User: The target is a nucleotidyltransferase domain-containing protein from Verrucomicrobiota.

Target sequence: MDLRPLQELADQQTAARAAARDFARRVREALGERIEWIRLYGSLARGDWMGPDESDVDVAVVVREKTEADVRLVLSLAGEQLLRDGFVFSPRVFAPEEFQRLIDRELRLGRDILEEGVLL

Starting binder sequence: MDLGKLVNLAYQRIMSGDITDEELDALEEIADFYEQEGESERERSYARTIKRLVRRARRRRRRQ

In silico complex, binder last:
Amino acid sequence: MDLRPLQELADQQTAARAAARDFARRVREALGERIEWIRLYGSLARGDWMGPDESDVDVAVVVREKTEADVRLVLSLAGEQLLRDGFVFSPRVFAPEEFQRLIDRELRLGRDILEEGVLL
Amino acid sequence: MDLGKLVNLAYQRIMSGDITDEELDALEEIADFYEQEGESERERSYARTIKRLVRRARRRRRRQ
């Protein structure tokens, strides 16, 4: 039995989670105390991630007093992460009140982030 | 051409939804060229990354 494909996927998941932590660190360095929290969510957090070609790295970023420049900065950092690690990040940037609306409306995205998400 | 800058630009345009089918086609042509003719492994790797981004963008459009 050849187990190399399973080991490769496990190694890629480990690397993708490490890249997510590195991405979160860089976002905190750029935005400082305005960051309320950052969570990894989606398939990588659940454990059903299908590899870098099939799945994004989904990250939620909550920023107090969010501006359009903050969103562009987070996307720029995610693009740099793609160059570093080869993983496609799919960041979502919320003001705290925007995220609270997801929770209040009981939307699936809010549940995915809070219930399955991992603080970074 | 700095392909690293192109990867980052393509990423940002694709992820913000600010890209056309014609622009995706152009990115694919550029990536095909550098995948075959790139002088370094870095250039060829970036070319392959652009192709992954284009495939992702096209898949997401088909699912809408």
């Amino acid at each position: 039995m050849d187990l190399r494909p399973l080991q490769e996927l496990a190694d890629q998941q480990t690397a993708a989670r490490a890249a997510a932590r590195d991405f979160a660190r860089r976002v905190r360095e750029a935005l400082g105390e305005r960051i309320e929290w950052i969570r990894l969510y989606g398939s990588l957090a659940r454990g059903d991630w299908m590899g870098p070609d099939e799945s994004d790295v989904d990250v939620a970023v909550v920023v107090r007093e969010k501006t359009e420049a903050d969103v562009r900065l987070v996307l720029s950092l995610a693009g740099e992460q793609l160059l570093r690690d080869g993983f496609v990040f799919s960041p979502r940037v919320f003001a705290p009140e925007e995220f609270q609306r997801l929770i209040d409306r009981e939307l699936r995205l809010g549940r995915d982030i809070l219930e399955e998400g991992v603080l970074l | 051409m700095d392909l690293g800058k192109l990867v980052n630009l393509a990423y940002q345009r694709i992820m913000s939804g600010d890209i056309t089918d014609e622009e995706l086609d152009a990115l694919e042509e550029i990536a095909d060229f550098y995948e075959q003719e790139g002088e370094s492994e870095r250039e060829r790797s970036y070319a392959r990354t652009i192709k992954r981004l284009v495939r992702r963008a096209r898949r997401r459009r088909r699912r809408q």

Advisor: All structures and binding effects described here are computed predictions, not measurements.

User: What happens if the binder's Tyr11 goes to Leu?

Advisor: Tyr11, in the binder's first helix, lies against the target's Leu75, Ala78, Gly79 and Leu82 and hydrogen-bonds to the backbone of Phe89. The replacement is predicted to bind far worse, and the binder cannot be placed reliably on the target. Leucine is hydrophobic but shorter and has no hydroxyl, so it probably cannot both cover this patch and reach that backbone.

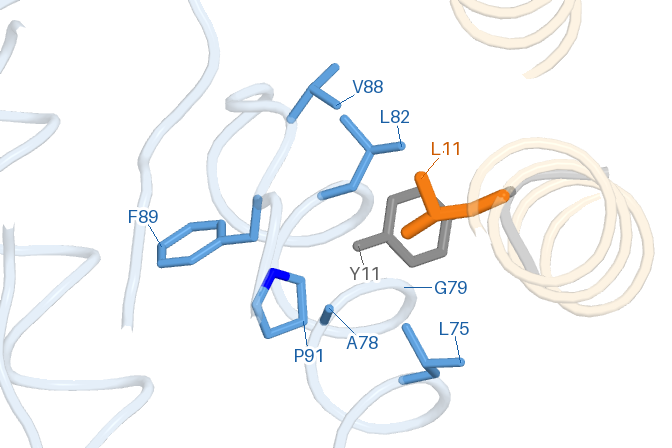
Tyr11 to Leu near the target's Leu75, Leu82 and Phe89, with the old side chain gray, the new one orange and target residues blue. In every panel, a dashed line is a polar contact in that particular model; the text counts only contacts that most of the models share.

User: What about Met1 to Leu with Lys5 to Leu?

Advisor: Both lie near the binder's N-terminus, with no lasting target contact. The calculation sees little difference, so the starting design remains the baseline. Neither leucine engages the target, and added packing between the binder's Arg52 and the target's Pro52 brings no evident benefit.

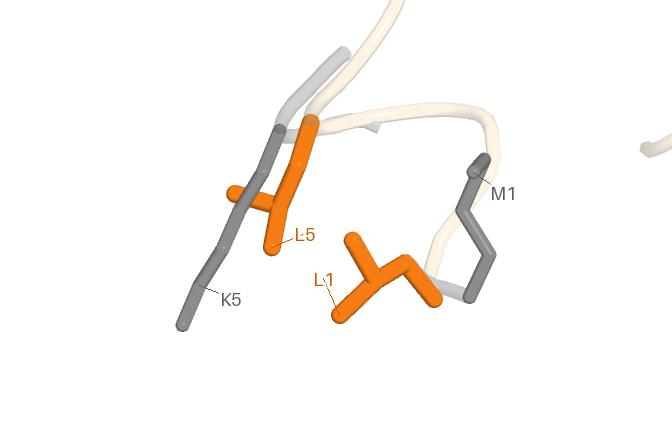
Met1 to Leu and Lys5 to Leu, with no target residue close enough to draw.

User: How does Arg59 to Glu fare?

Advisor: Arg59, in the binder's third helix, just grazes the target's Asp53. This replacement is expected to hurt. Glu59 makes no stable contact, and the binder's Arg52 loses its hydrogen bond to the target's Pro52 backbone, although the binder's Arg56 gains packing on Val88. The likely problem is negative charge near a target loop that already carries Asp53, Glu54 and Asp56.

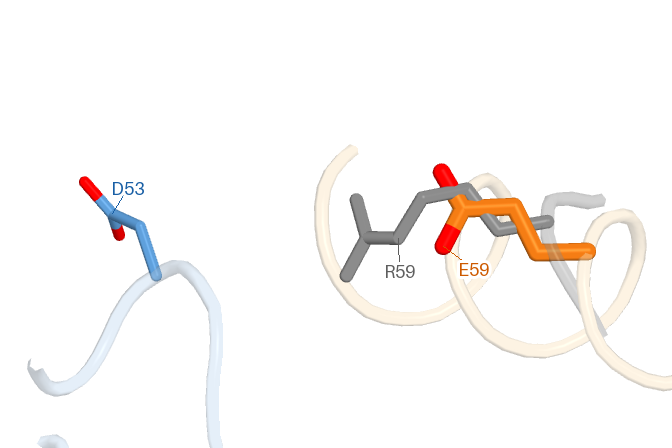
Arg59 to Glu beside the target's Asp53.

User: And Tyr11 to Ser?

Advisor: This again removes the binder ring that spans the target from Leu75 to Leu82 and bonds to the Phe89 backbone. The design ranks worse. Ser11 only brushes the target's Gly79 and Leu82, and a new hydrogen bond from the binder's Arg56 to Ser90 does not compensate. With the leucine result, this suggests that the site needs tyrosine's size and reach, beyond a hydroxyl or hydrophobicity alone.

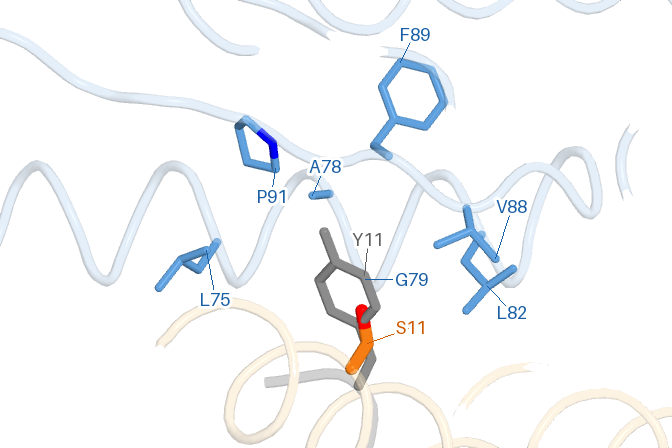
Tyr11 to Ser facing the target's Leu75, Gly79, Leu82 and Phe89.

User: What comes of Gly4 to Ala together with Asn8 to Gln?

Advisor: In the binder's first helix, Gly4 is in faint contact with the target's Leu83, and Asn8 rests on Gly79. The pair is expected to enhance affinity and becomes the baseline. Ala4 packs against Leu83, and the longer Gln8 reaches both Gly79 and Leu83, though the binder's Gln12 loses contact with Ser76. Fuller coverage of Leu83 is a plausible reason, and both new residues suit a helix better than the old ones. Their contributions cannot be separated.

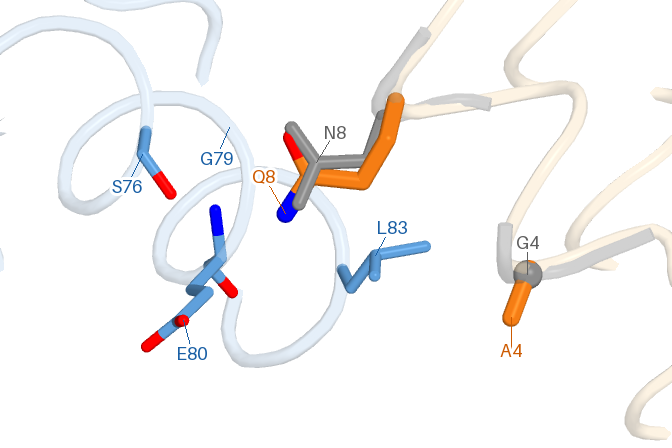
Gly4 to Ala and Asn8 to Gln near the target's Ser76, Gly79, Glu80 and Leu83.

User: On that baseline, what do Tyr46 to Asp and Arg52 to Met do?

Advisor: Both are in the binder's third helix. Tyr46 lies on the target's Leu83, while Arg52 forms a salt bridge with Asp53 and hydrogen bonds to the backbone of Pro52 and Gly86. The calculation disfavors the combination. Asp46 hardly reaches Leu83, and Met52 trades the polar contacts for packing on Val88, which the binder's Leu53 stops touching. The binder's Arg56 gains backbone bonds to the target's Pro52, Asp53 and Ser55, apparently not enough. Either replacement could be responsible.

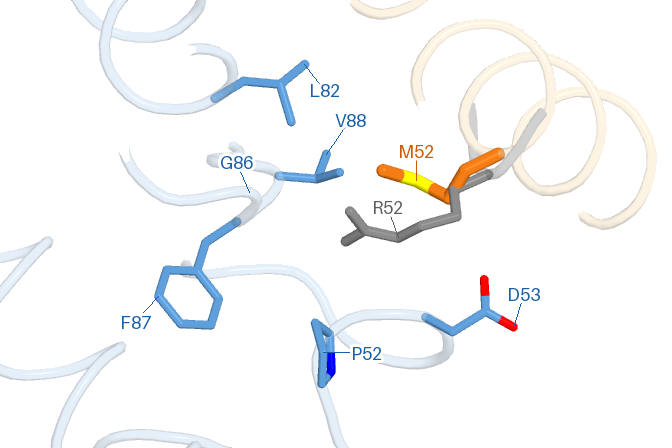
Arg52 to Met near the target's Pro52, Asp53, Gly86 and Val88.

User: And Arg52 to Met alone?

Advisor: The binder keeps Tyr46 but gives up the arginine's links to the target's Pro52, Asp53 and Gly86. This too is predicted to bind worse. Met52 again takes over the Val88 contact from the binder's Leu53, while the binder's Arg56 bonds to the target's Pro52 and Asp53 backbone and packs on Val88. Methionine offers neither charge nor a hydrogen-bond donor, which probably makes it a poor match for a carboxylate and backbone carbonyls.

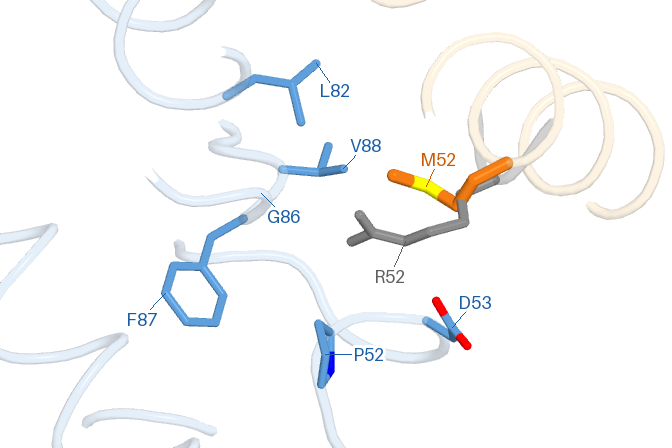
Arg52 to Met on its own, by the target's Pro52, Asp53, Gly86 and Val88.

User: What if Ser40 to Thr accompanies Arg52 to Met?

Advisor: Ser40 sits in a binder loop with no regular target contact, while Arg52 holds the target's Pro52, Asp53 and Gly86. Together the replacements are expected to reduce affinity. Thr40 stays off the target, and Met52 once more displaces the binder's Leu53 from Val88. The arginine's loss is the likely cause, since it is disfavored on its own.

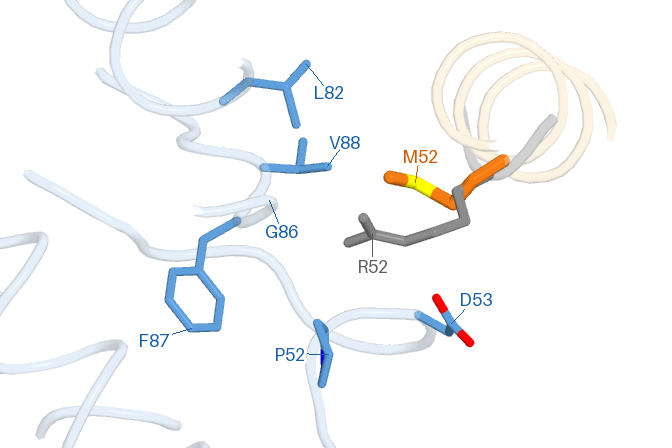
Arg52 to Met among the target's Pro52, Asp53, Gly86 and Val88, in the design that also carries Thr40.

User: How about Met15 to Trp?

Advisor: Met15, in the binder's first helix, rests against the target's Ser90. Tryptophan ranks worse here. Yet it packs on both Val88 and Ser90 and hydrogen-bonds to Ser90, and the binder's Arg56 also gains contact with Val88. These contacts do not explain the result. A bulky, rigid ring may simply fit less comfortably than flexible methionine.

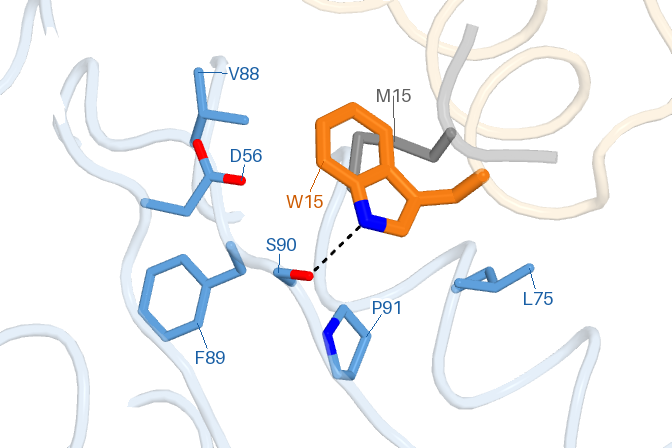
Met15 to Trp near the target's Val88, Phe89 and Ser90.

User: What is predicted for Tyr46 to Asn with Arg52 to Met?

Advisor: These remove the binder's ring on the target's Leu83 and its arginine at Pro52, Asp53 and Gly86. The design is expected to bind worse. Asn46 only skims Leu83, and Met52 takes the Val88 contact from the binder's Leu53. A small polar side chain seems a poor cover for leucine, but Met52 alone already hurts, so any added cost is uncertain.

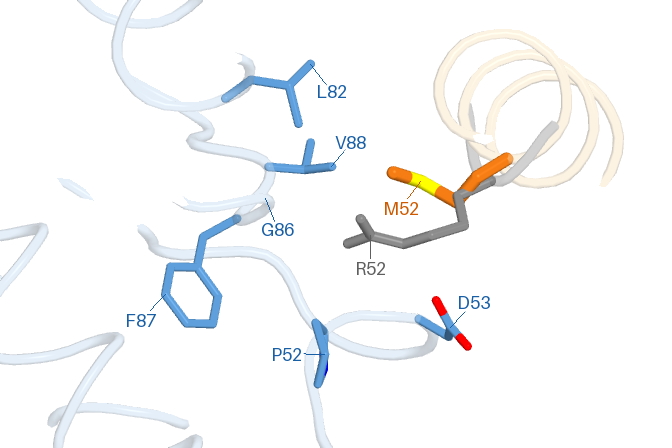
Arg52 to Met near the target's Pro52, Asp53, Gly86 and Val88, in the design that also carries Asn46.

User: What about Ala4 to Met and Tyr11 to Lys?

Advisor: The binder's Ala4 touches the target's Leu83, and Tyr11 covers the patch around Ala78 and Gly79 while bonding to the Phe89 backbone. The calculation strongly disfavors this pair and yields no dependable bound arrangement. Lysine would put a charge on a largely nonpolar surface, and the other replacements of Tyr11 also hurt, so it is the likelier cause. Met4 cannot be judged separately.

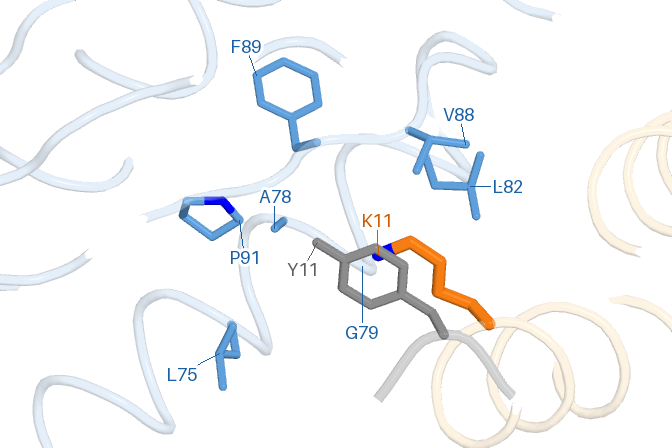
Tyr11 to Lys facing the target's Leu75, Ala78, Leu82 and Phe89.

User: And Met15 to Ala with Arg56 to Lys?

Advisor: The binder's Met15 lies on the target's Ser90, and its third-helix Arg56 forms a salt bridge with the target's Asp56. The replacements are expected to hurt. Ala15 loses Ser90 and merely grazes Leu75. Lys56 keeps the salt bridge and adds backbone bonds to the target's Pro52 and Ser55, while the binder's Arg52 loses its own bond to Pro52 and gains packing on Asp53. Lost packing at position 15 or the rearranged loop contacts could each account for the drop.

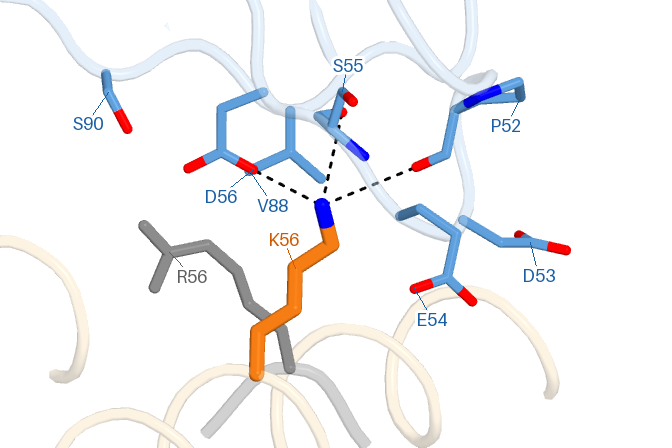
Arg56 to Lys beside the target's Pro52, Ser55 and Asp56.

User: Does Asp32 to Asn matter?

Advisor: Asp32 is in the binder's second helix and has no persistent target contact. Predicted binding is about the same, and the baseline stays. Asn32 makes no contact either, so this charge seems unimportant to the interface.

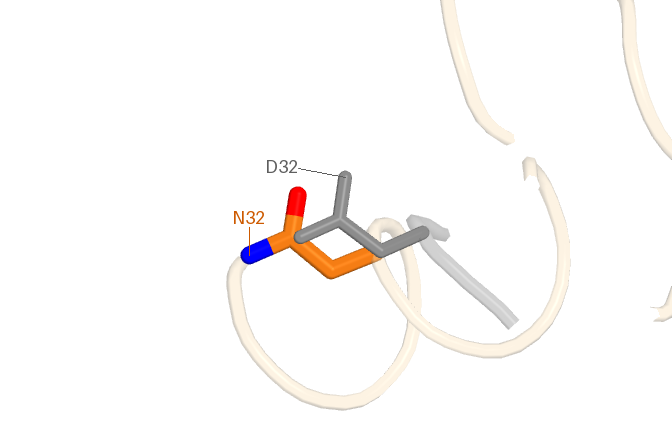
Asp32 to Asn, with no target residue near enough to show.

User: What happens with Tyr46 to Leu and Leu53 to Phe?

Advisor: On the binder's third helix, Tyr46 meets the target's Leu83, and Leu53 sits against Leu82 and Val88. This design ranks far worse. Leu46 loses the target, while Phe53 keeps the same partners. The binder's Arg52 and Arg59 lose backbone bonds to the target's Gly86 and Asp53, respectively, though some other contacts form. The larger ring may push the helix out of position, but the loss at Leu83 could matter too.

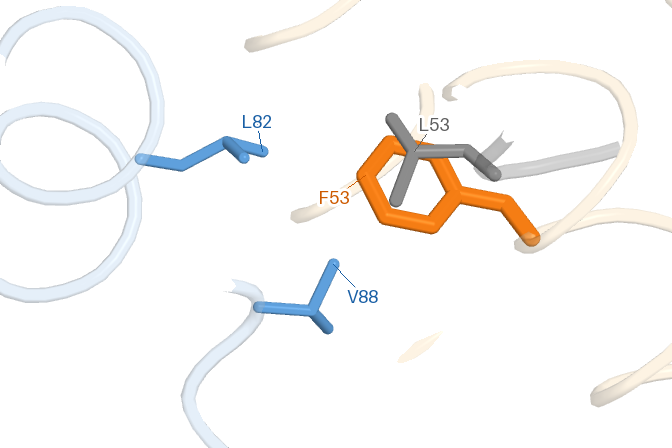
Leu53 to Phe against the target's Leu82 and Val88.

User: And Arg52 to Lys with Leu53 to Phe?

Advisor: These binder neighbors hold the target's Pro52, Asp53 and Gly86 through the arginine, and Leu82 and Val88 through the leucine. A large loss of affinity is predicted, with no trustworthy model of the complex. Lysine keeps the charge but lacks arginine's broad hydrogen-bonding group, and phenylalanine may crowd the site. Both designs with Phe53 fare very poorly, which casts suspicion on it, though neither isolates it.

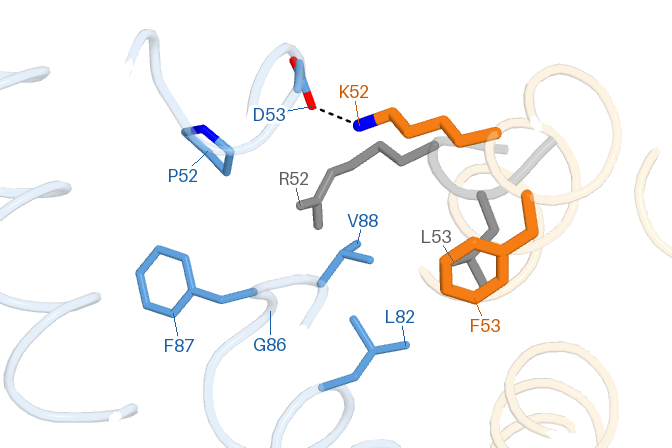
Arg52 to Lys and Leu53 to Phe near the target's Pro52, Asp53, Leu82, Gly86 and Val88.

User: What does Ser40 to Thr do by itself?

Advisor: This binder loop residue has no steady partner on the target. The design ranks level with the baseline and is not carried forward. Thr40 also stays clear, supporting the view that Met52 causes the loss when the two are combined.

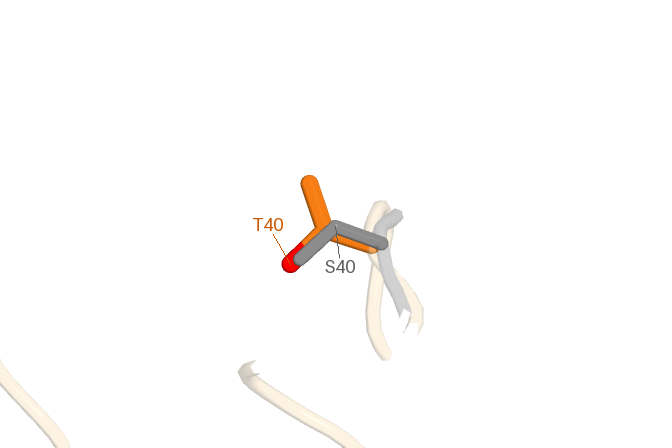
Ser40 to Thr, with no target residue within drawing range.

User: How does Lys5 to Ala fare?

Advisor: Lys5, in the binder's first helix, makes no lasting contact with the target. The replacement is favored by the calculation and joins Ala4 and Gln8 in the new baseline. Ala5 does not engage the target either, so contacts do not explain the gain. Alanine may steady the start of the helix. Removing the charge may not be the whole story, since the earlier design with Leu1 and Leu5 shows no benefit.

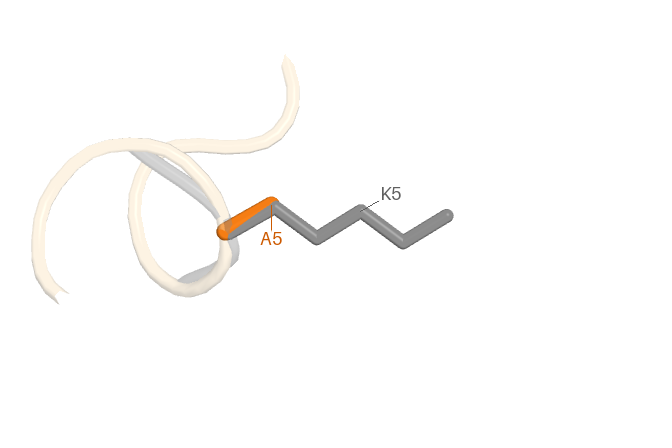
Lys5 to Ala, with no target residue close enough to appear.

User: What about Arg13 to Lys?

Advisor: Arg13 is also in the binder's first helix, without a stable target contact. The replacement is expected neither to help nor to hurt, so the baseline holds. Lysine keeps the charge and likewise stays off the target.

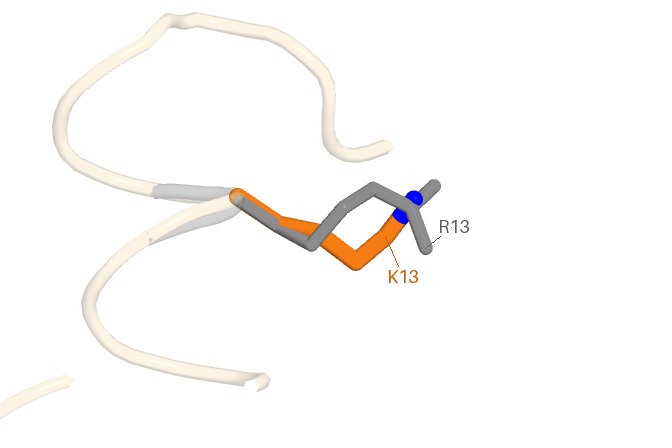
Arg13 to Lys, with no target residue nearby to draw.

User: And Ala26 to Glu with Glu37 to Asn?

Advisor: Both belong to the binder's second helix, and neither has a regular target partner. Predicted affinity is essentially unchanged, and the pair is not kept. The new residues make no lasting contact either, probably because this helix lies outside the interface.

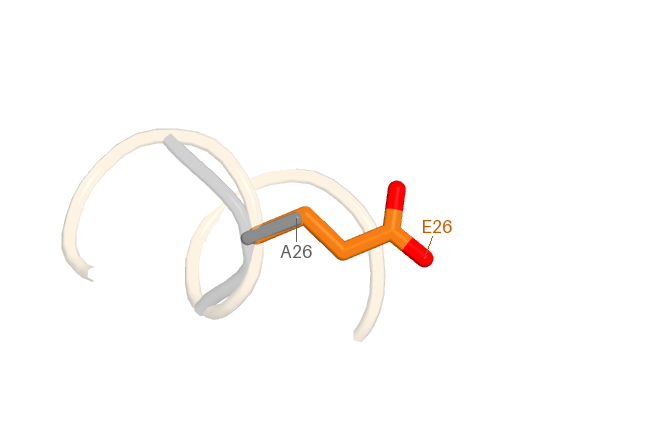
Ala26 to Glu, with no target residue close enough to show.

User: Which design comes out best overall?

Advisor: The one carrying Gly4 to Ala, Lys5 to Ala and Asn8 to Gln. It is predicted to bind better than the start, with a confidently modelled interface in which the binder's Gln8 rests on the target's Gly79 and hydrogen-bonds to the Ser76 backbone.

Final binder sequence: MDLAALVQLAYQRIMSGDITDEELDALEEIADFYEQEGESERERSYARTIKRLVRRARRRRRRQ

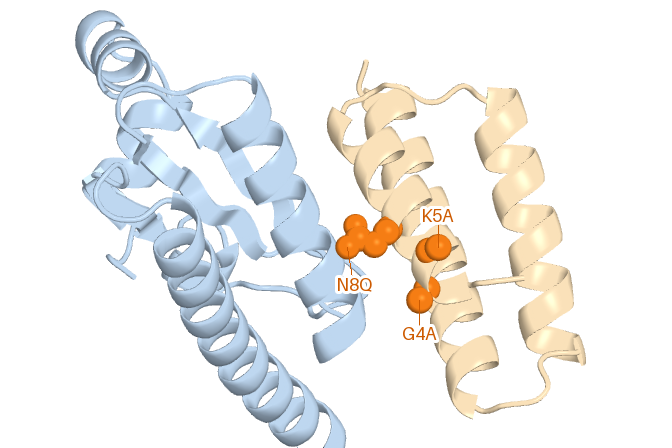
The whole final complex, with the target pale blue, the binder pale orange and the side chains that differ from the start as orange spheres.

User: What does this target want from a binder?

Advisor: The predictions favor close nonpolar packing on the target's helix from Leu75 to Leu83, and positive charge toward its acidic loop.

On the binder's first helix, they favor tyrosine at 11, covering that surface and reaching the Phe89 backbone. Ala4 and Gln8 are favored as a pair, beside Val7 on the target's Leu82 and Leu83. Alanine at 5 seems to help indirectly, and methionine is the best-ranked choice at 15.

On the binder's third helix, Tyr46, Thr49 and Leu53 supply packing on the target's Leu83, Leu82 and Val88, though none is varied alone. Arginine is favored at 52 for the target's Asp53 and nearby backbone, while the binder's Arg56 and Arg60 pair with the target's Asp56.

The predictions argue against replacing the binder's Tyr11 and against methionine at 52, glutamate at 59 and tryptophan at 15. Less certainly, they also disfavor phenylalanine at 53 and smaller side chains at 46.